A β-sheet face poses an awkward chemical problem for a binder: greasy side chains lie beside charged ones, and the first must be covered without leaving the second stripped of water and unpaired. The site here, on a heavy-metal-associated domain-containing protein from Clostridia, was such a surface, and the binder was a nanobody. All structures and changes in binding described here were computed, and none was measured.

Target sequence: MGSENLILRIEGIRSEDDRLEVKKILESINGVSWVCVDGTAGTAVVVFDPDHTPQDELINAVMEAGYTVKRFFNC

Starting nanobody: EVQLVESGGGLVQPGGSLTLSCAASGFTSPINYAAWYRQAPGKKRELVAFIIASGYTKYMDSVKGRFTISRDNAKNSVYLQMNSLRAEDTAVYYCAAVDDDQDEISWGQGTLVTVSS

Residues are numbered sequentially along each chain. Each design was built on the current lead and compared with it, beginning with the starting nanobody, which had no reliably modelled position on the target.

## Design 1: I52Y and S54K

Together, the CDR2 swaps I52Y and S54K were predicted to diminish binding. They introduced an aromatic ring and a positive charge, but neither version docked convincingly, so contacts could not explain the loss.

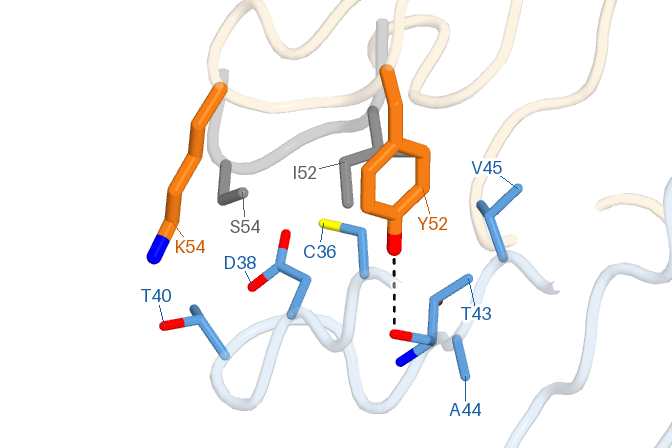
I52Y and S54K near target Cys36, Asp38, Thr43 and Val45, with old side chains gray, new ones orange and target residues blue. The close-ups each come from a single predicted structure, whose polar contacts are dashed; a bond that most other predictions lack is treated as absent in the text.

## Design 2: Y33Q and Y56F

Pairing Y33Q in CDR1 with Y56F in CDR2 was inferior by the score. One swap removed a ring and the other only a hydroxyl. Their effects were not separated, and the pose remained uncertain.

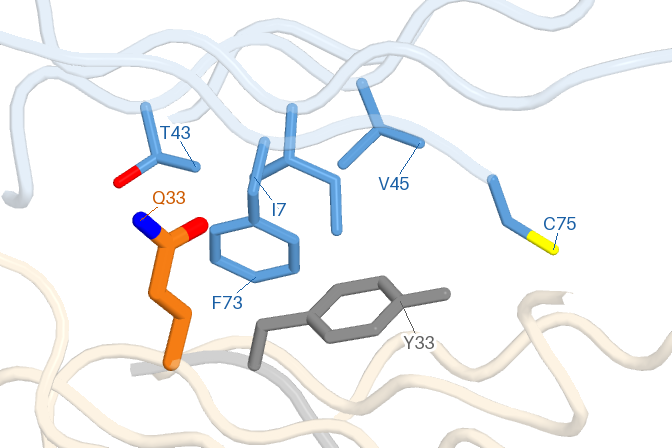
Y33Q with target Ile7, Thr43, Val45, Phe73 and Cys75.

## Design 3: Y33H

On its own, Y33H was predicted to diminish binding. Histidine gave CDR1 a smaller, more polar ring, perhaps a poorer cover for nonpolar surface, though there was no dependable pose to confirm this.

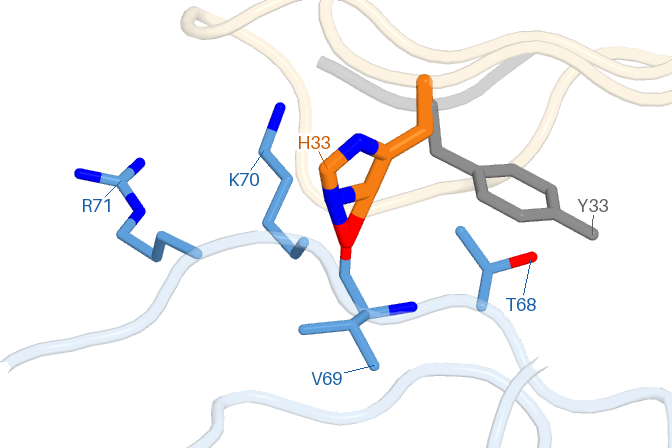
Y33H, with the old binder laid onto the new pose, near target Thr68, Val69, Lys70 and Arg71.

## Design 4: Y33W

Enlarging the same ring with Y33W proved inferior by the score, and the placement stayed unresolved. With both smaller and larger rings losing, the position seemed to prefer tyrosine's particular shape or its hydroxyl.

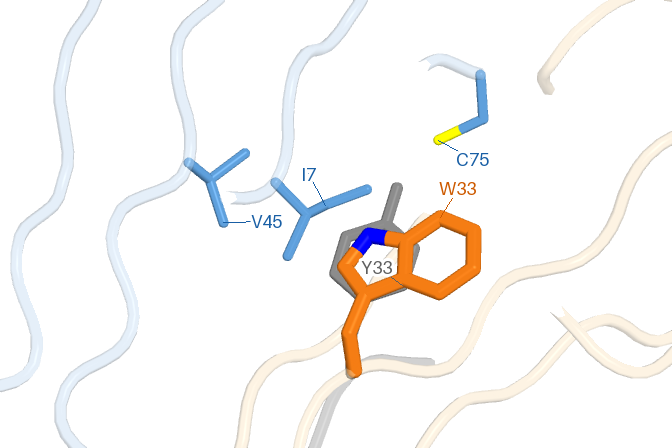
Y33W with target Ile7, Val45 and Cys75.

## Design 5: D101Y

In CDR3, D101Y left predicted binding about the same. Trading an acid for an aromatic side chain did not settle the pose, and the starting nanobody remained the current lead.

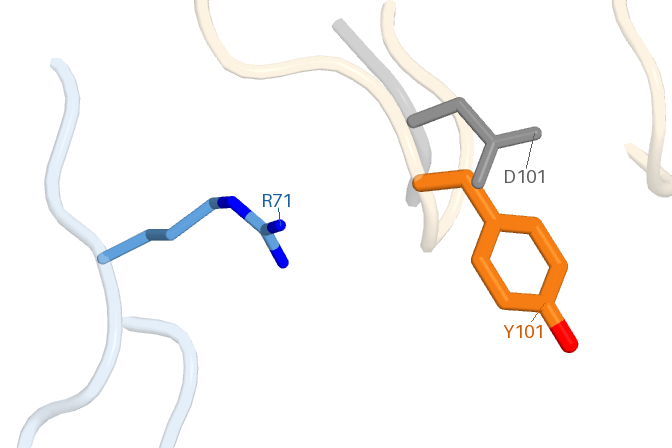
D101Y with target Arg71.

## Design 6: F50I and A53N

The CDR2 pair F50I and A53N scored about level with the current lead and was not kept. Neither version had a trustworthy pose, and the two swaps could have been individually harmless or could have offset each other.

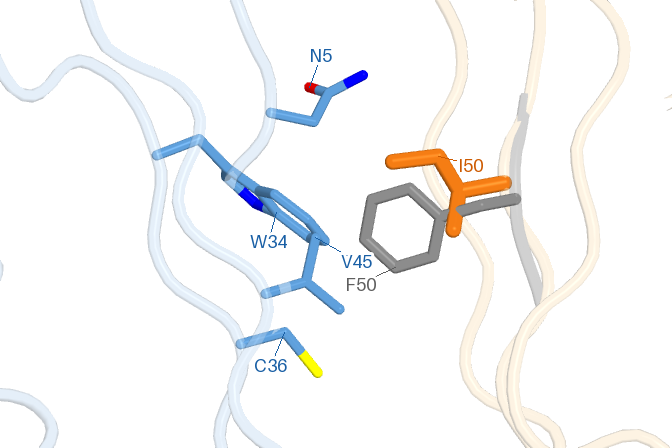
F50I with target Asn5, Trp34, Cys36 and Val45.

## Design 7: I52H

Placing histidine in CDR2 through I52H was predicted to diminish binding. No reliable contacts were available, but this single swap suggested that a polar ring suited the position less than an aliphatic chain did.

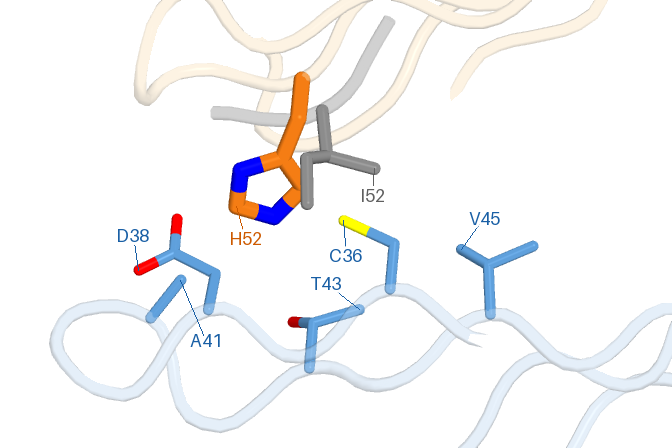
I52H with target Cys36, Asp38, Ala41, Thr43 and Val45.

## Design 8: I52L

The swap I52L was predicted to boost binding greatly, and this design became the current lead. The nanobody now adopted a well-defined pose, with its Leu52 resting against target Asp38.

Leucine and isoleucine have the same atoms and similar hydrophobicity, but leucine branches one carbon farther from the backbone. The gain therefore probably came from shape, which may have let CDR2 settle against the sheet.

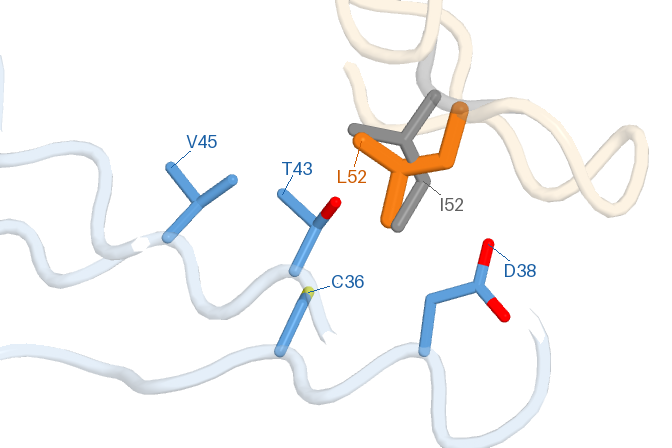
I52L with target Cys36, Asp38, Thr43 and Val45.

## Design 9: K58N and Q102E

Adding K58N in CDR2 and Q102E in CDR3 gave a design that was inferior by the score. The binder's Lys58 had lain against target Trp34 and Cys36, whereas the shorter Asn58 reached only Trp34. Glu102 kept the backbone hydrogen bond that Gln102 had made to target Arg71.

New contacts, from binder Leu47 to target Asn5 and from Leu52 to target Val45, did not compensate. Either the shorter reach or the more negative charge could have been responsible.

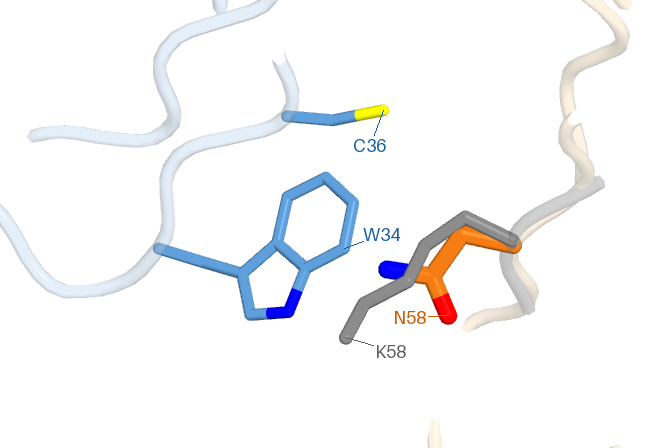
K58N with target Trp34 and Cys36.

## Design 10: D99S

With D99S in CDR3, the nanobody was superior by the score, and the swap joined I52L in the current lead. Neither Asp99 nor Ser99 touched the target consistently in this comparison, so direct contacts did not explain the gain. Removing a charge from an acid-rich loop may have eased repulsion within it.

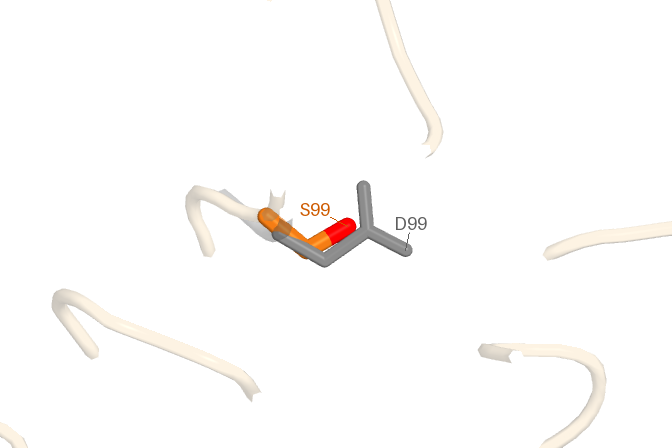
D99S, with no target residue close enough to be drawn.

## Design 11: Y56F

Tried alone, Y56F made no appreciable difference to predicted binding and was set aside. In CDR2, Tyr56 had lacked a steady partner, while Phe56 leaned on target Cys36, and binder Met60 gained contact with target Trp34. Extra packing was evidently not enough by itself. The result also hinted that Y33Q had been the costly swap in design 2, although the background differed.

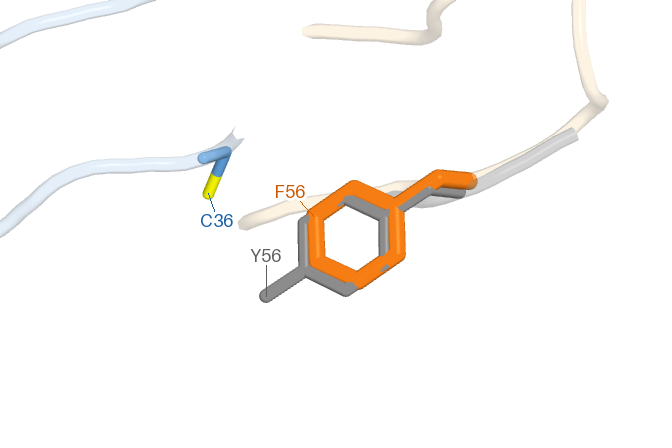
Y56F with target Cys36.

## Design 12: K58M

Predicted binding was essentially unchanged by K58M in CDR2, so lysine stayed. Both side chains lay against target Trp34. Methionine resembles lysine's long hydrocarbon stem without its charge, which suggested that the stem was what mattered beside the indole ring.

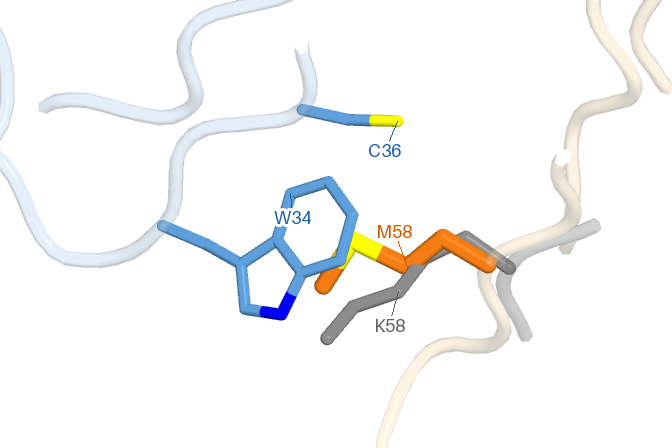
K58M with target Trp34 and Cys36.

## Design 13: Y56I and D103P

Combining Y56I in CDR2 with D103P in CDR3 was predicted to boost binding, and both swaps entered the current lead. Ile56 packed against target Asp38, where Tyr56 had made no lasting contact. Pro103 gave up the salt bridge from Asp103 to target Arg71 and only grazed Arg71 and Phe73.

The new packing may have helped, or proline may have stiffened CDR3 in a useful shape. Neither swap was tested alone, so the credit belonged to the pair.

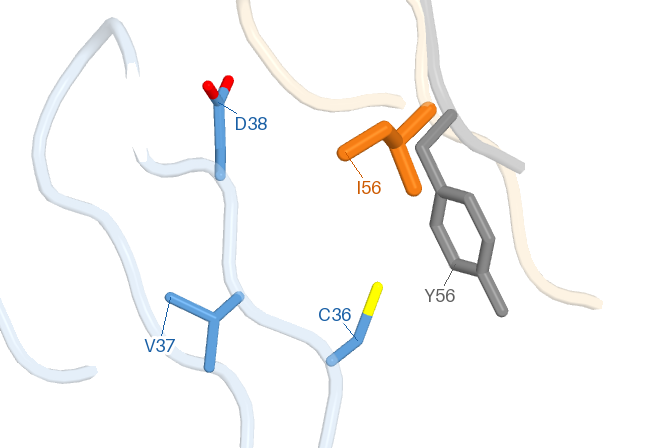
Y56I with target Cys36, Val37 and Asp38.

## Design 14: N32E

The CDR1 swap N32E was inferior by the score. Glu32 preserved the packing of Asn32 against target Arg9 and added a salt bridge to it, but the binder's framework Tyr37 lost its hydrogen bond to target Asn5. The new ion pair may not have repaid that loss and the cost of pulling water from a carboxylate.

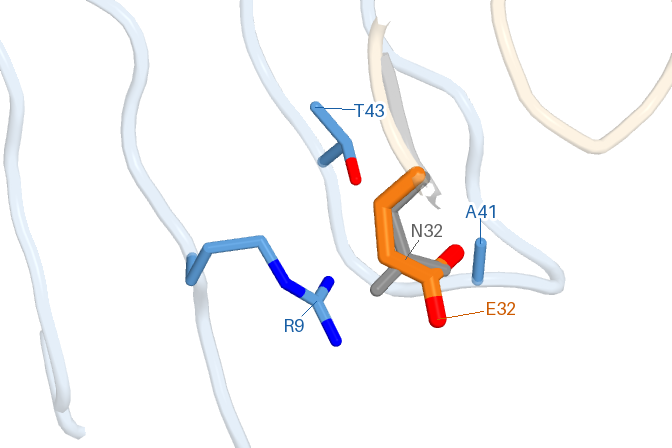
N32E with target Arg9, Ala41 and Thr43.

## Design 15: L52Y

Back in CDR2, L52Y was predicted to diminish binding sharply. Leu52 had sat against target Asp38, but with Tyr52 the nanobody could no longer be placed with confidence. In line with designs 1 and 7, a rigid ring appeared to fit this position poorly.

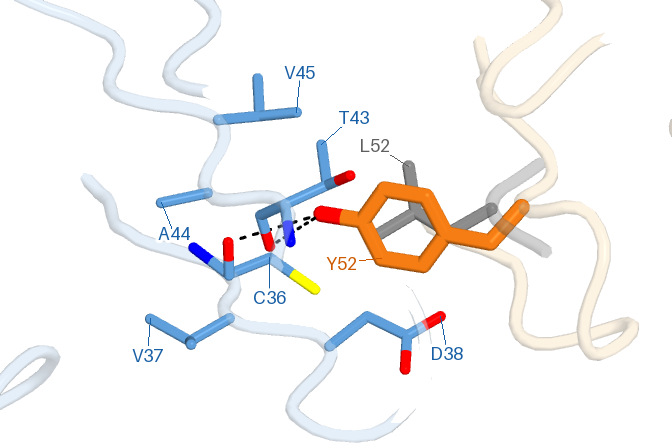
L52Y with target Cys36, Asp38, Thr43 and Val45.

## Design 16: N32F

An aromatic side chain in CDR1, introduced by N32F, was inferior by the score. Phe32 touched target Thr43 and Phe73 as well as Arg9, the partner of Asn32, while binder Val98 lost its contact with Arg9. As with glutamate, a larger residue here gained locally and seemed to disturb the fit elsewhere.

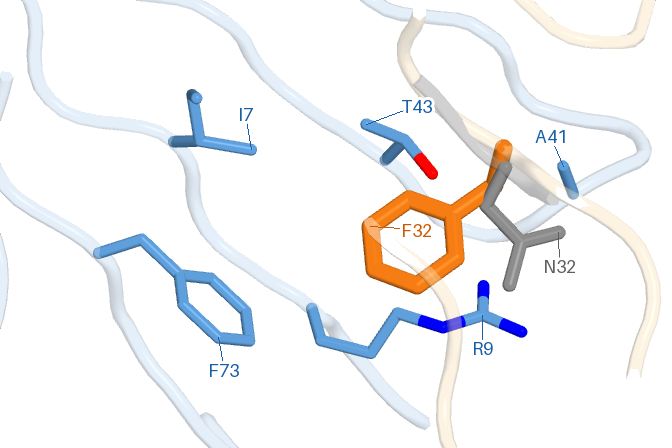
N32F with target Ile7, Arg9, Ala41, Thr43 and Phe73.

## Design 17: V98F

The score put V98F in CDR3 roughly on a par with the current lead, and the swap was not adopted. Val98 had contacted target Arg9 and Phe73, whereas Phe98 contacted Ile7 and Phe73.

Elsewhere, binder Lys58 reached target Cys36, binder Ile105 reached target Phe73, and binder Asp100 exchanged a salt bridge with target Lys70 for one with Arg71. Binder Asn32 lost its packing on target Arg9. These gains and losses apparently cancelled.

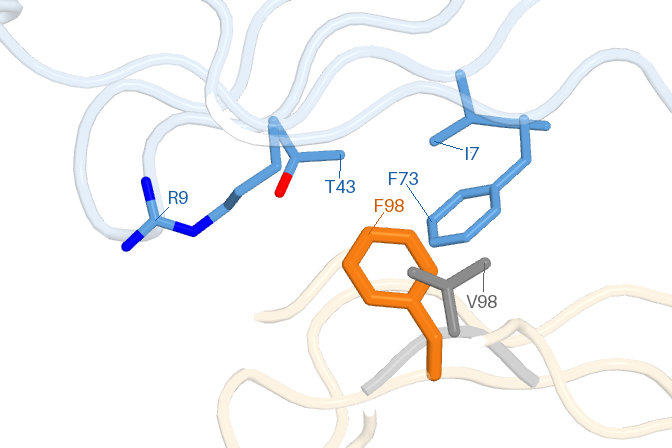
V98F with target Ile7, Arg9, Thr43 and Phe73.

## The resulting nanobody

Design 13 was the best overall. It carried I52L, Y56I, D99S and D103P, was far superior to the start by the score, and had a confidently modelled interface.

Final sequence: EVQLVESGGGLVQPGGSLTLSCAASGFTSPINYAAWYRQAPGKKRELVAFILASGITKYMDSVKGRFTISRDNAKNSVYLQMNSLRAEDTAVYYCAAVSDDQPEISWGQGTLVTVSS

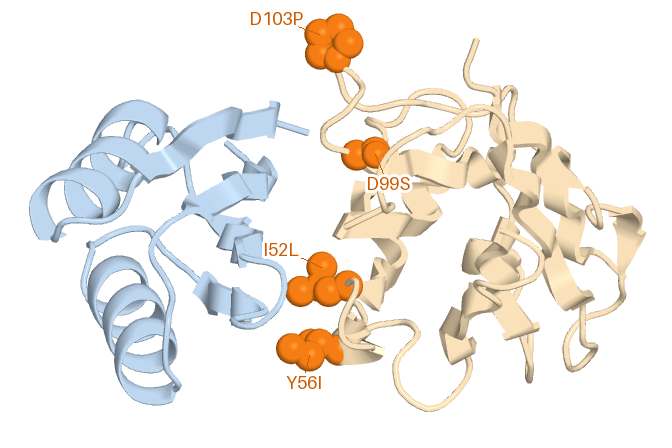
The whole final complex, with the target pale blue, the binder pale orange and side chains that differ from the start as orange spheres.

## What this target wants from a binder

The predictions favored a nonpolar cover for the sheet. In the final model, binder Tyr33 lay on target Ile7 and Val45, Phe50 on target Trp34, Cys36 and Val45, and Val98 on target Arg9 and Phe73. A long side chain at binder position 58, charged or not, suited target Trp34.

Polar contacts completed the interface. Target Asp38 formed hydrogen bonds with binder Ala53 and Ser54 and was flanked by the aliphatic Leu52 and Ile56. Binder Ser99, Asp100 and Gln102 made backbone hydrogen bonds to target Arg71, and Asp100 paired with target Arg9 and Lys70. Framework Tyr37 hydrogen-bonded to target Asn5.

Above all, the predictions favored leucine at binder position 52, along with tyrosine at 33, asparagine at 32, serine at 99, and Ile56 together with Pro103. They disfavored rings at 52, the other rings tried at 33, and bulkier residues at 32, even when those added a salt bridge or more packing.